Biochemist: The target is a bacterial AMP-activated protein kinase glycogen-binding domain-containing protein, with the sequence: MKKSDSNKKKSVEFRLQAEPGKNIFVAGTFNNWNPIKMKQTDKGGGLYTITFHLPPGSHEYKFVVDDDWQIDSKNPETVQNAFGSMNSIVTL

The starting nanobody, numbered sequentially along the chain, is: QVQLVESGGGSVQAGGSLRLSCAASGYTSSIRIMGWFRQAPGKEREGVAALNTRTGITYYADSVKGRFTVSLDNAKNTVYLQMNSLKPEDTALYYCAAARSPGGNPRLENSYNYWGQGTQVTVSA

Structural biologist: Every structure and binding effect here is computed rather than measured.

Biochemist: The first candidate has isoleucine in place of the binder's Arg100, a CDR3 residue that hydrogen-bonds to the target's Asn34. Which way is binding predicted to move?

Structural biologist: Upward. Ile100 gives up that bond and packs against the target's Pro35, whose nonpolar ring probably suits a hydrocarbon neighbour. This candidate becomes the reference, the design to beat.

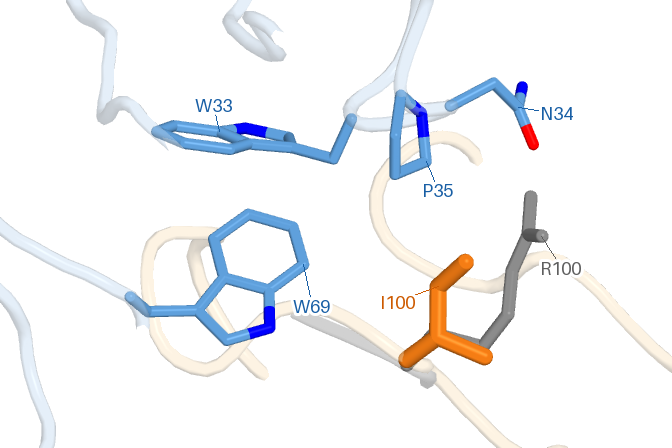
Isoleucine in place of Arg100, with the old side chain gray, the new one orange, and the target's Trp33, Asn34, Pro35 and Trp69 blue. Here and below, any dashes link polar atoms that lie close in one sampled model; the text follows the consensus of the predictions, so the two can differ.

Biochemist: Next come tyrosine in place of Ser101, which touches the target's Trp33 and Trp69, and aspartate in place of Pro106, which touches its Ala82 and Phe83. Is the modelled binder stronger or weaker?

Structural biologist: Much weaker, with no reliable pose. Tyrosine may crowd the tryptophans, or aspartate may put charge against a nonpolar patch. The reference stays.

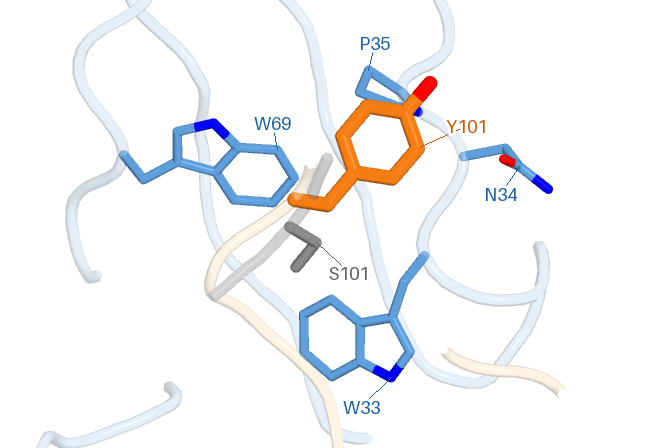
Tyrosine in place of Ser101, near the target's Trp33 and Trp69.

Biochemist: Would alanine in place of Ser101, plus tryptophan in place of Tyr59, a CDR2 residue against the target's Phe83, tighten or loosen the predicted grip?

Structural biologist: Tighten it, so both carry forward. Ala101 keeps serine's tryptophan contacts, Trp59 only grazes Phe83, and the backbone bonds from the binder's Pro102 and Gly103 to the target's Asn81 disappear. A methyl may suit those rings better than a hydroxyl, but neither substitution can be credited alone.

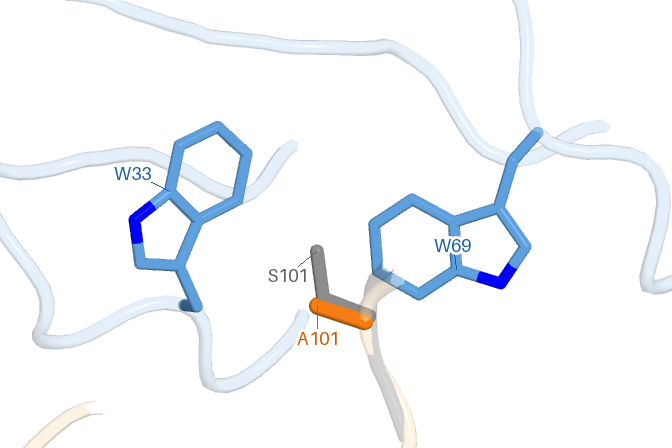
Alanine in place of Ser101, beside the target's Trp33 and Trp69.

Biochemist: The binder's Ile57 rests on the target's Phe83, and Gly103's backbone hydrogen-bonds to the target's Asn87. With methionine in place of Ile57 and tyrosine in place of Gly103, where does the prediction land?

Structural biologist: Far below the reference, and no convincing complex emerges. I suspect there is no room for a ring at 103, though methionine may contribute.

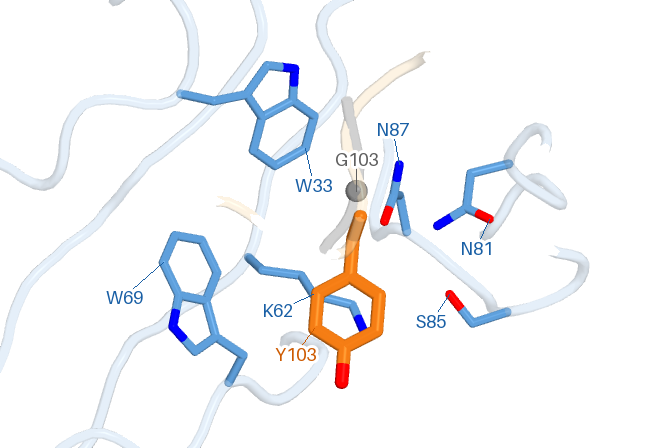
Tyrosine in place of Gly103, near the target's Trp33, Asn81 and Asn87.

Biochemist: The binder's Pro102 packs against the target's Lys62 and Trp69. Claim: arginine in place of Pro102 leaves predicted binding about equal. True or false?

Structural biologist: False; it is far worse, with no trustworthy pose. Losing proline probably loosens the loop, and a positive charge beside Lys62 may add repulsion.

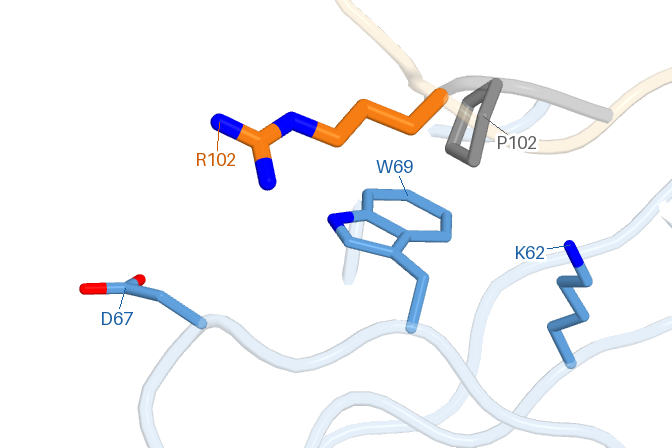
Arginine in place of Pro102, near the target's Lys62, Asp67 and Trp69.

Biochemist: Consider tyrosine in place of Pro106, which lies on the target's Ala82 and Phe83, with alanine in place of Asn113, which hydrogen-bonds to its Asn34. Weaker or stronger in the model?

Structural biologist: Much weaker, and its placement is uncertain. Alanine cannot make that side-chain bond, and tyrosine may be too bulky; either could be responsible.

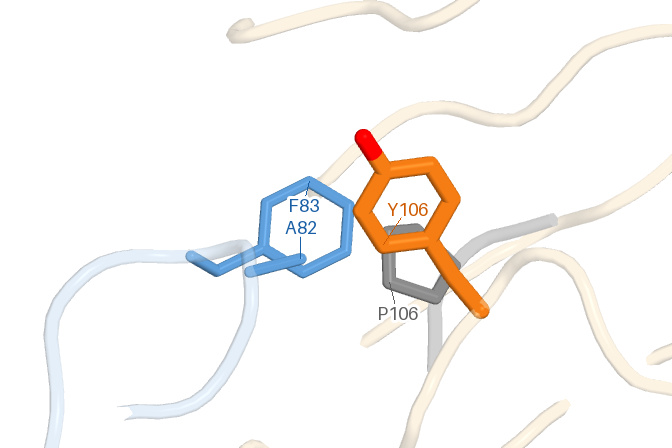
Tyrosine in place of Pro106, by the target's Ala82 and Phe83.

Biochemist: Suppose the reference acquires aspartate in place of Ser111, a CDR3 residue that just brushes the target's Trp33. Which way does computed binding go?

Structural biologist: Upward, making this the new reference. Asp111 packs against Trp33, so the slightly larger side chain plausibly fills a gap. No salt bridge appears that would credit its charge.

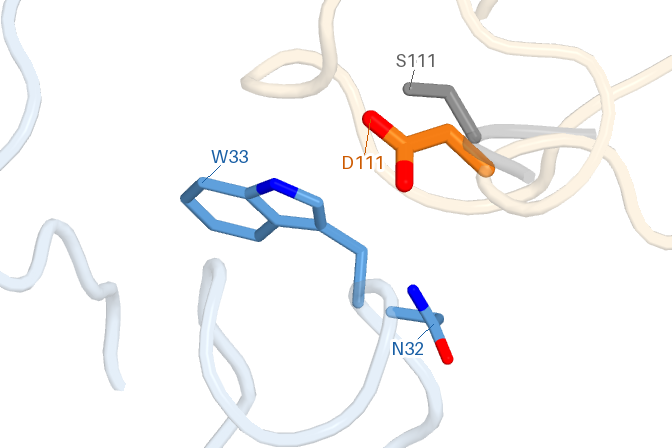
Aspartate in place of Ser111, beside the target's Asn32 and Trp33.

Biochemist: What about proline in place of Glu109, which has no consistent contact with the target? A stronger predicted binder, or a weaker one?

Structural biologist: Neither; it is about equivalent. Pro109 also stays clear of the target, which probably explains the indifference. The reference keeps glutamate.

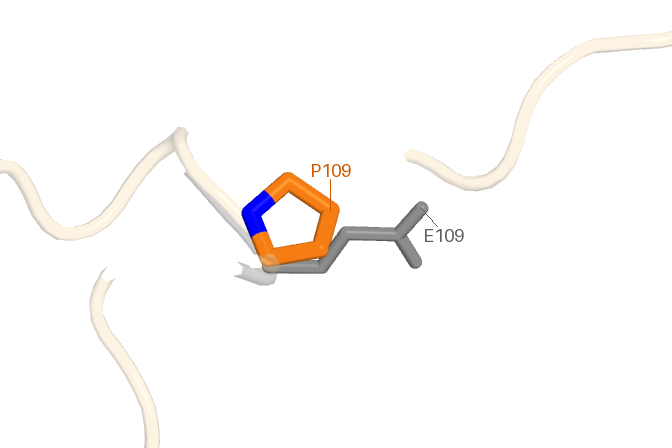
Proline in place of Glu109, with no target residue close enough to draw.

Biochemist: Would phenylalanine in place of Pro106, against the target's Ala82 and Phe83, tighten or loosen the modelled grip?

Structural biologist: Loosen it. Phe106 keeps Phe83 but loses Ala82. Elsewhere in the binder, Asn52 gains a hydrogen bond to Phe83's backbone, Trp59 packs on that residue, and Pro102 regains its bond to the target's Asn81. Those gains apparently cannot replace proline's compact fit, so Pro106 stays.

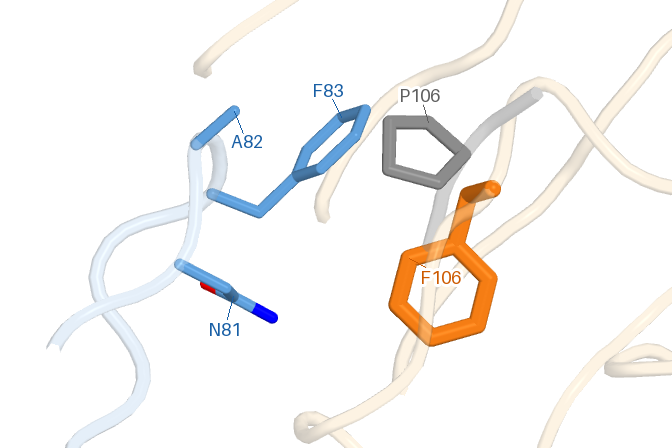
Phenylalanine in place of Pro106, near the target's Asn81, Ala82 and Phe83.

Biochemist: Where is leucine in place of Ile57, which contacts the target's Phe83, expected to land?

Structural biologist: Below the reference. Leu57 still meets Phe83, but a backbone hydrogen bond that the reference makes from Ile100 to the target's Trp69 is lost. The different branching may shift how the binder sits.

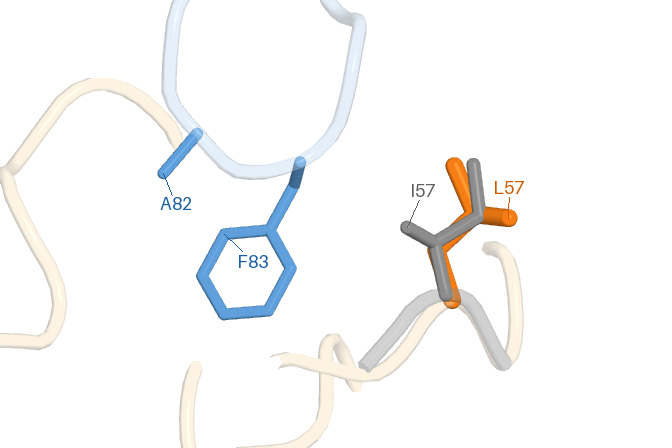
Leucine in place of Ile57, beside the target's Ala82 and Phe83.

Biochemist: Claim: with valine in place of Pro102, against the target's Lys62 and Trp69, predicted binding matches the reference. True or false?

Structural biologist: False; it is far worse. Val102 keeps both contacts and adds a backbone bond to the target's Asn81, so contacts don't explain it. Since arginine also fares badly, I infer that proline's ring holds the loop in shape.

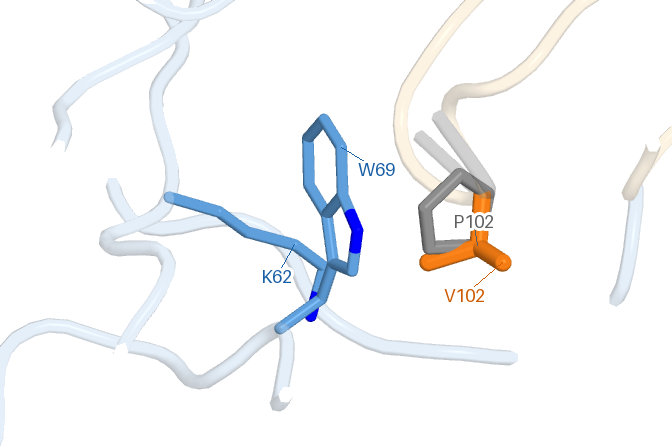
Valine in place of Pro102, beside the target's Lys62 and Trp69.

Biochemist: The binder's Ile100 touches the target's Pro35 and bonds to its Trp69, while Asp111 touches its Trp33. With phenylalanine in place of Ile100 and glutamate in place of Asp111, is computed binding weaker or stronger?

Structural biologist: Weaker, so neither is kept. Glu111 reaches the target's Asn32 as well as Trp33, but Phe100 loses Pro35 and the backbone bond, merely skimming Trp69. A poorly fitting ring seems the likelier cause, though the pairing leaves that open.

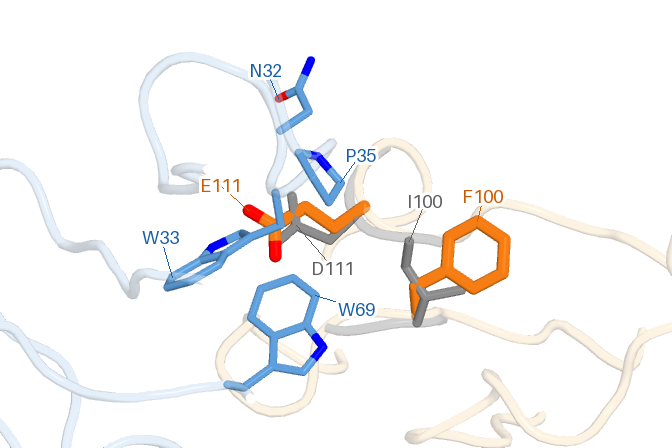
Phenylalanine in place of Ile100 and glutamate in place of Asp111, near the target's Asn32, Trp33, Pro35 and Trp69.

Biochemist: Imagine tyrosine in place of Ile57, on the target's Phe83, and proline in place of Thr58, which has no lasting target contact. Which way does predicted binding move?

Structural biologist: Upward, and both join the reference. Tyr57 covers the target's Phe83 and Gly84, while Pro58 lightly touches its Ala82. A flat ring can lie close over glycine, and proline may steady CDR2, but their shares are unresolved.

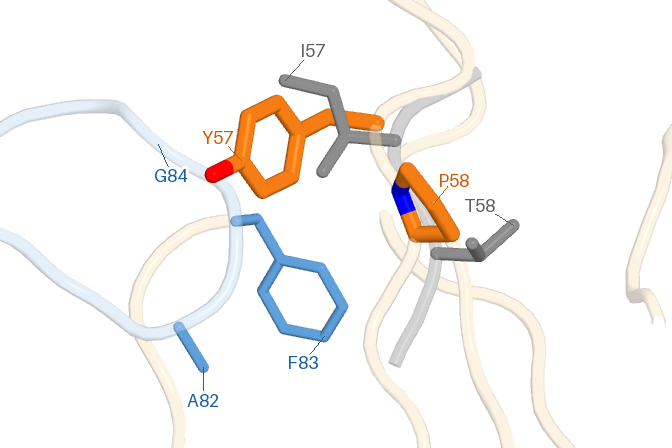
Tyrosine in place of Ile57 and proline in place of Thr58, by the target's Ala82, Phe83 and Gly84.

Biochemist: Now take arginine in place of Pro102, against the target's Lys62 and Trp69, with serine in place of Gly103, bonded to its Asn87. A stronger or weaker binder, by prediction?

Structural biologist: Far weaker, without a dependable pose. Arginine alone is already damaging in the model, so this says little about serine.

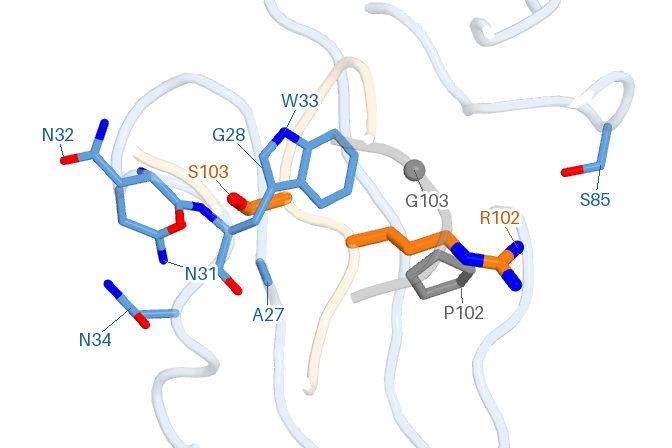
Arginine in place of Pro102 and serine in place of Gly103, laid onto the earlier design's pose, with the target's Asn32, Trp33 and Asn34.

Biochemist: The binder's Gly104 grazes the target's Trp33 and Phe83, and Pro106 sits on its Ala82 and Phe83. Would tyrosine in place of Gly104 and leucine in place of Pro106 tighten or loosen the expected grip?

Structural biologist: Loosen it greatly; the model finds no credible arrangement. Both add bulk and change backbone flexibility, so either may distort CDR3.

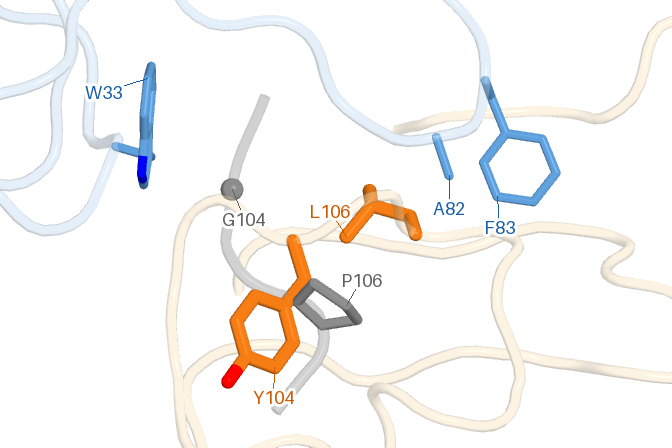
Tyrosine in place of Gly104 and leucine in place of Pro106, near the target's Trp33, Ala82 and Phe83.

Biochemist: Where does the prediction put asparagine in place of Ala50, a CDR2 residue against the target's Phe83?

Structural biologist: Far below the reference, with the pose unresolved. A larger, polar amide probably intrudes on the nonpolar space that receives Phe83.

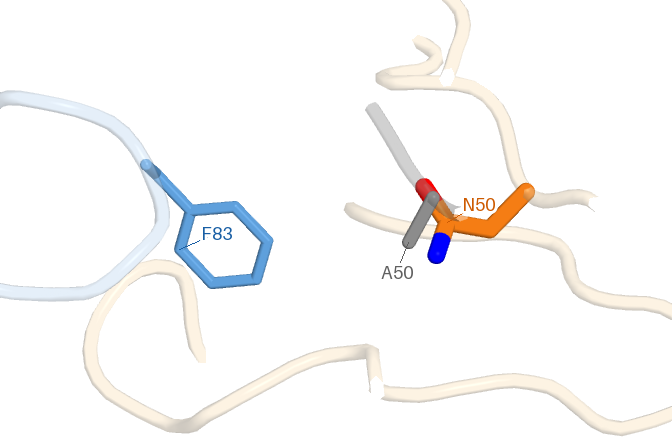
Asparagine in place of Ala50, beside the target's Phe83.

Biochemist: Claim: methionine in place of Pro58, which hardly touches the target's Ala82, leaves modelled binding about equal. True or false?

Structural biologist: False; it is worse. Met58 makes no persistent target contact. So little contact is lost that proline's value may lie in shaping the backbone, and it stays.

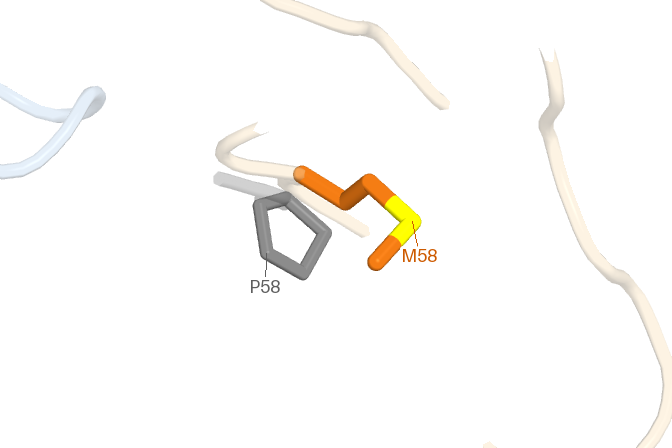
Methionine in place of Pro58, with no target residue close enough to draw.

Biochemist: Take glycine in place of Asn52, which packs against the target's Phe83, and leucine in place of Gly103, bonded to its Asn87. Is predicted binding weaker or stronger?

Structural biologist: Much weaker. Gly52 scarcely reaches Phe83, and Leu103 loses the backbone bond, only brushing the target's Trp33, Asn81, Phe83 and Asn87. The binder's Thr55 now packs on Phe83 and bonds to its backbone, and Asp111 bonds to the target's Asn32, but these evidently don't compensate.

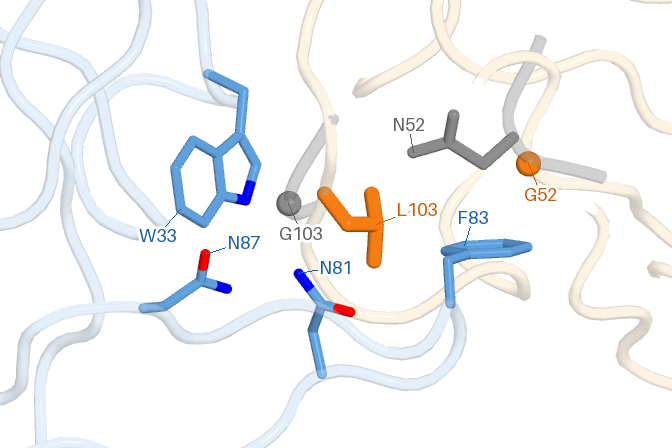
Glycine in place of Asn52 and leucine in place of Gly103, near the target's Trp33, Asn81, Phe83 and Asn87.

Biochemist: If the reference acquires only arginine in place of Gly103, the backbone partner of the target's Asn87, which way does computed binding move?

Structural biologist: Sharply downward, with no well-defined pose. Every candidate with a side chain here fares badly, suggesting that the space or backbone geometry requires glycine.

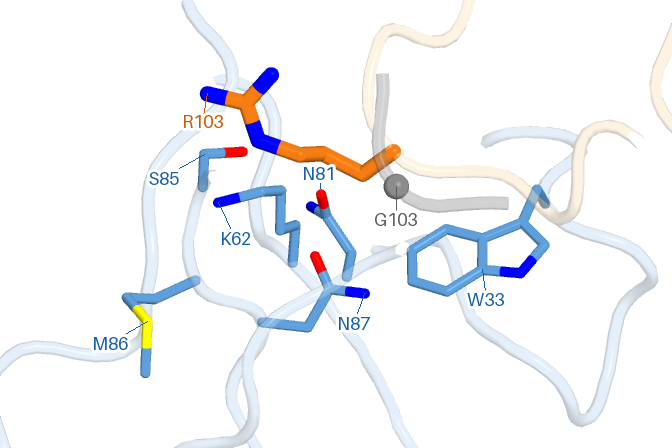
Arginine in place of Gly103, near the target's Trp33, Lys62, Asn81 and Asn87.

Biochemist: Which design is best overall?

Structural biologist: The one carrying Tyr57, Pro58, Trp59, Ile100, Ala101 and Asp111. It is predicted to bind far better than the start, with a confidently modelled interface. Its sequence is: QVQLVESGGGSVQAGGSLRLSCAASGYTSSIRIMGWFRQAPGKEREGVAALNTRTGYPWYADSVKGRFTVSLDNAKNTVYLQMNSLKPEDTALYYCAAAIAPGGNPRLENDYNYWGQGTQVTVSA

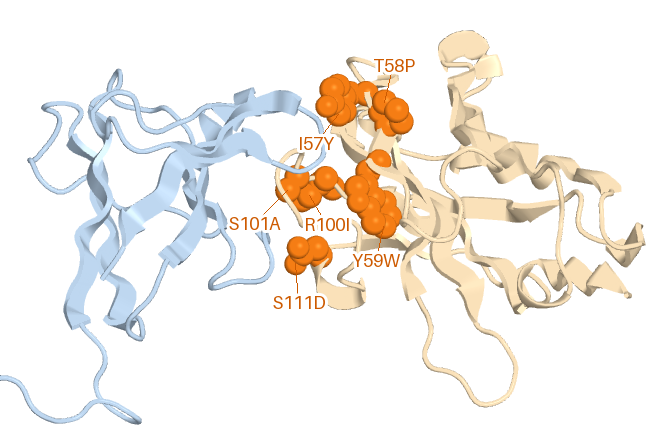
The final complex, with the target pale blue, the binder pale orange, and side chains that differ from the start as orange spheres.

Biochemist: What does this target want from a binder?

Structural biologist: The predictions favor enclosing the target's Phe83 with the binder's Ile33, Ala50, Asn52, Tyr57 and Pro106. Position 50 seems to need something small and nonpolar, 106 a compact proline, and 57 does well as an aromatic ring followed by Pro58.

In CDR3, they favor branched, nonpolar Ile100 against the target's Pro35, small Ala101 against its Trp33 and Trp69, rigid Pro102 against its Lys62 and Trp69, and Gly103 bonding through the backbone to its Asn87. Aspartate is preferred over serine at 111. The binder's Asn113 and Arg32 supply hydrogen bonds to the target's Asn34 and Asp67 backbone, respectively.

They disfavor replacing Pro102 or Pro106, adding a side chain at 103, or putting polar bulk at 50. Extra contacts don't appear to make up for disturbing that close fit.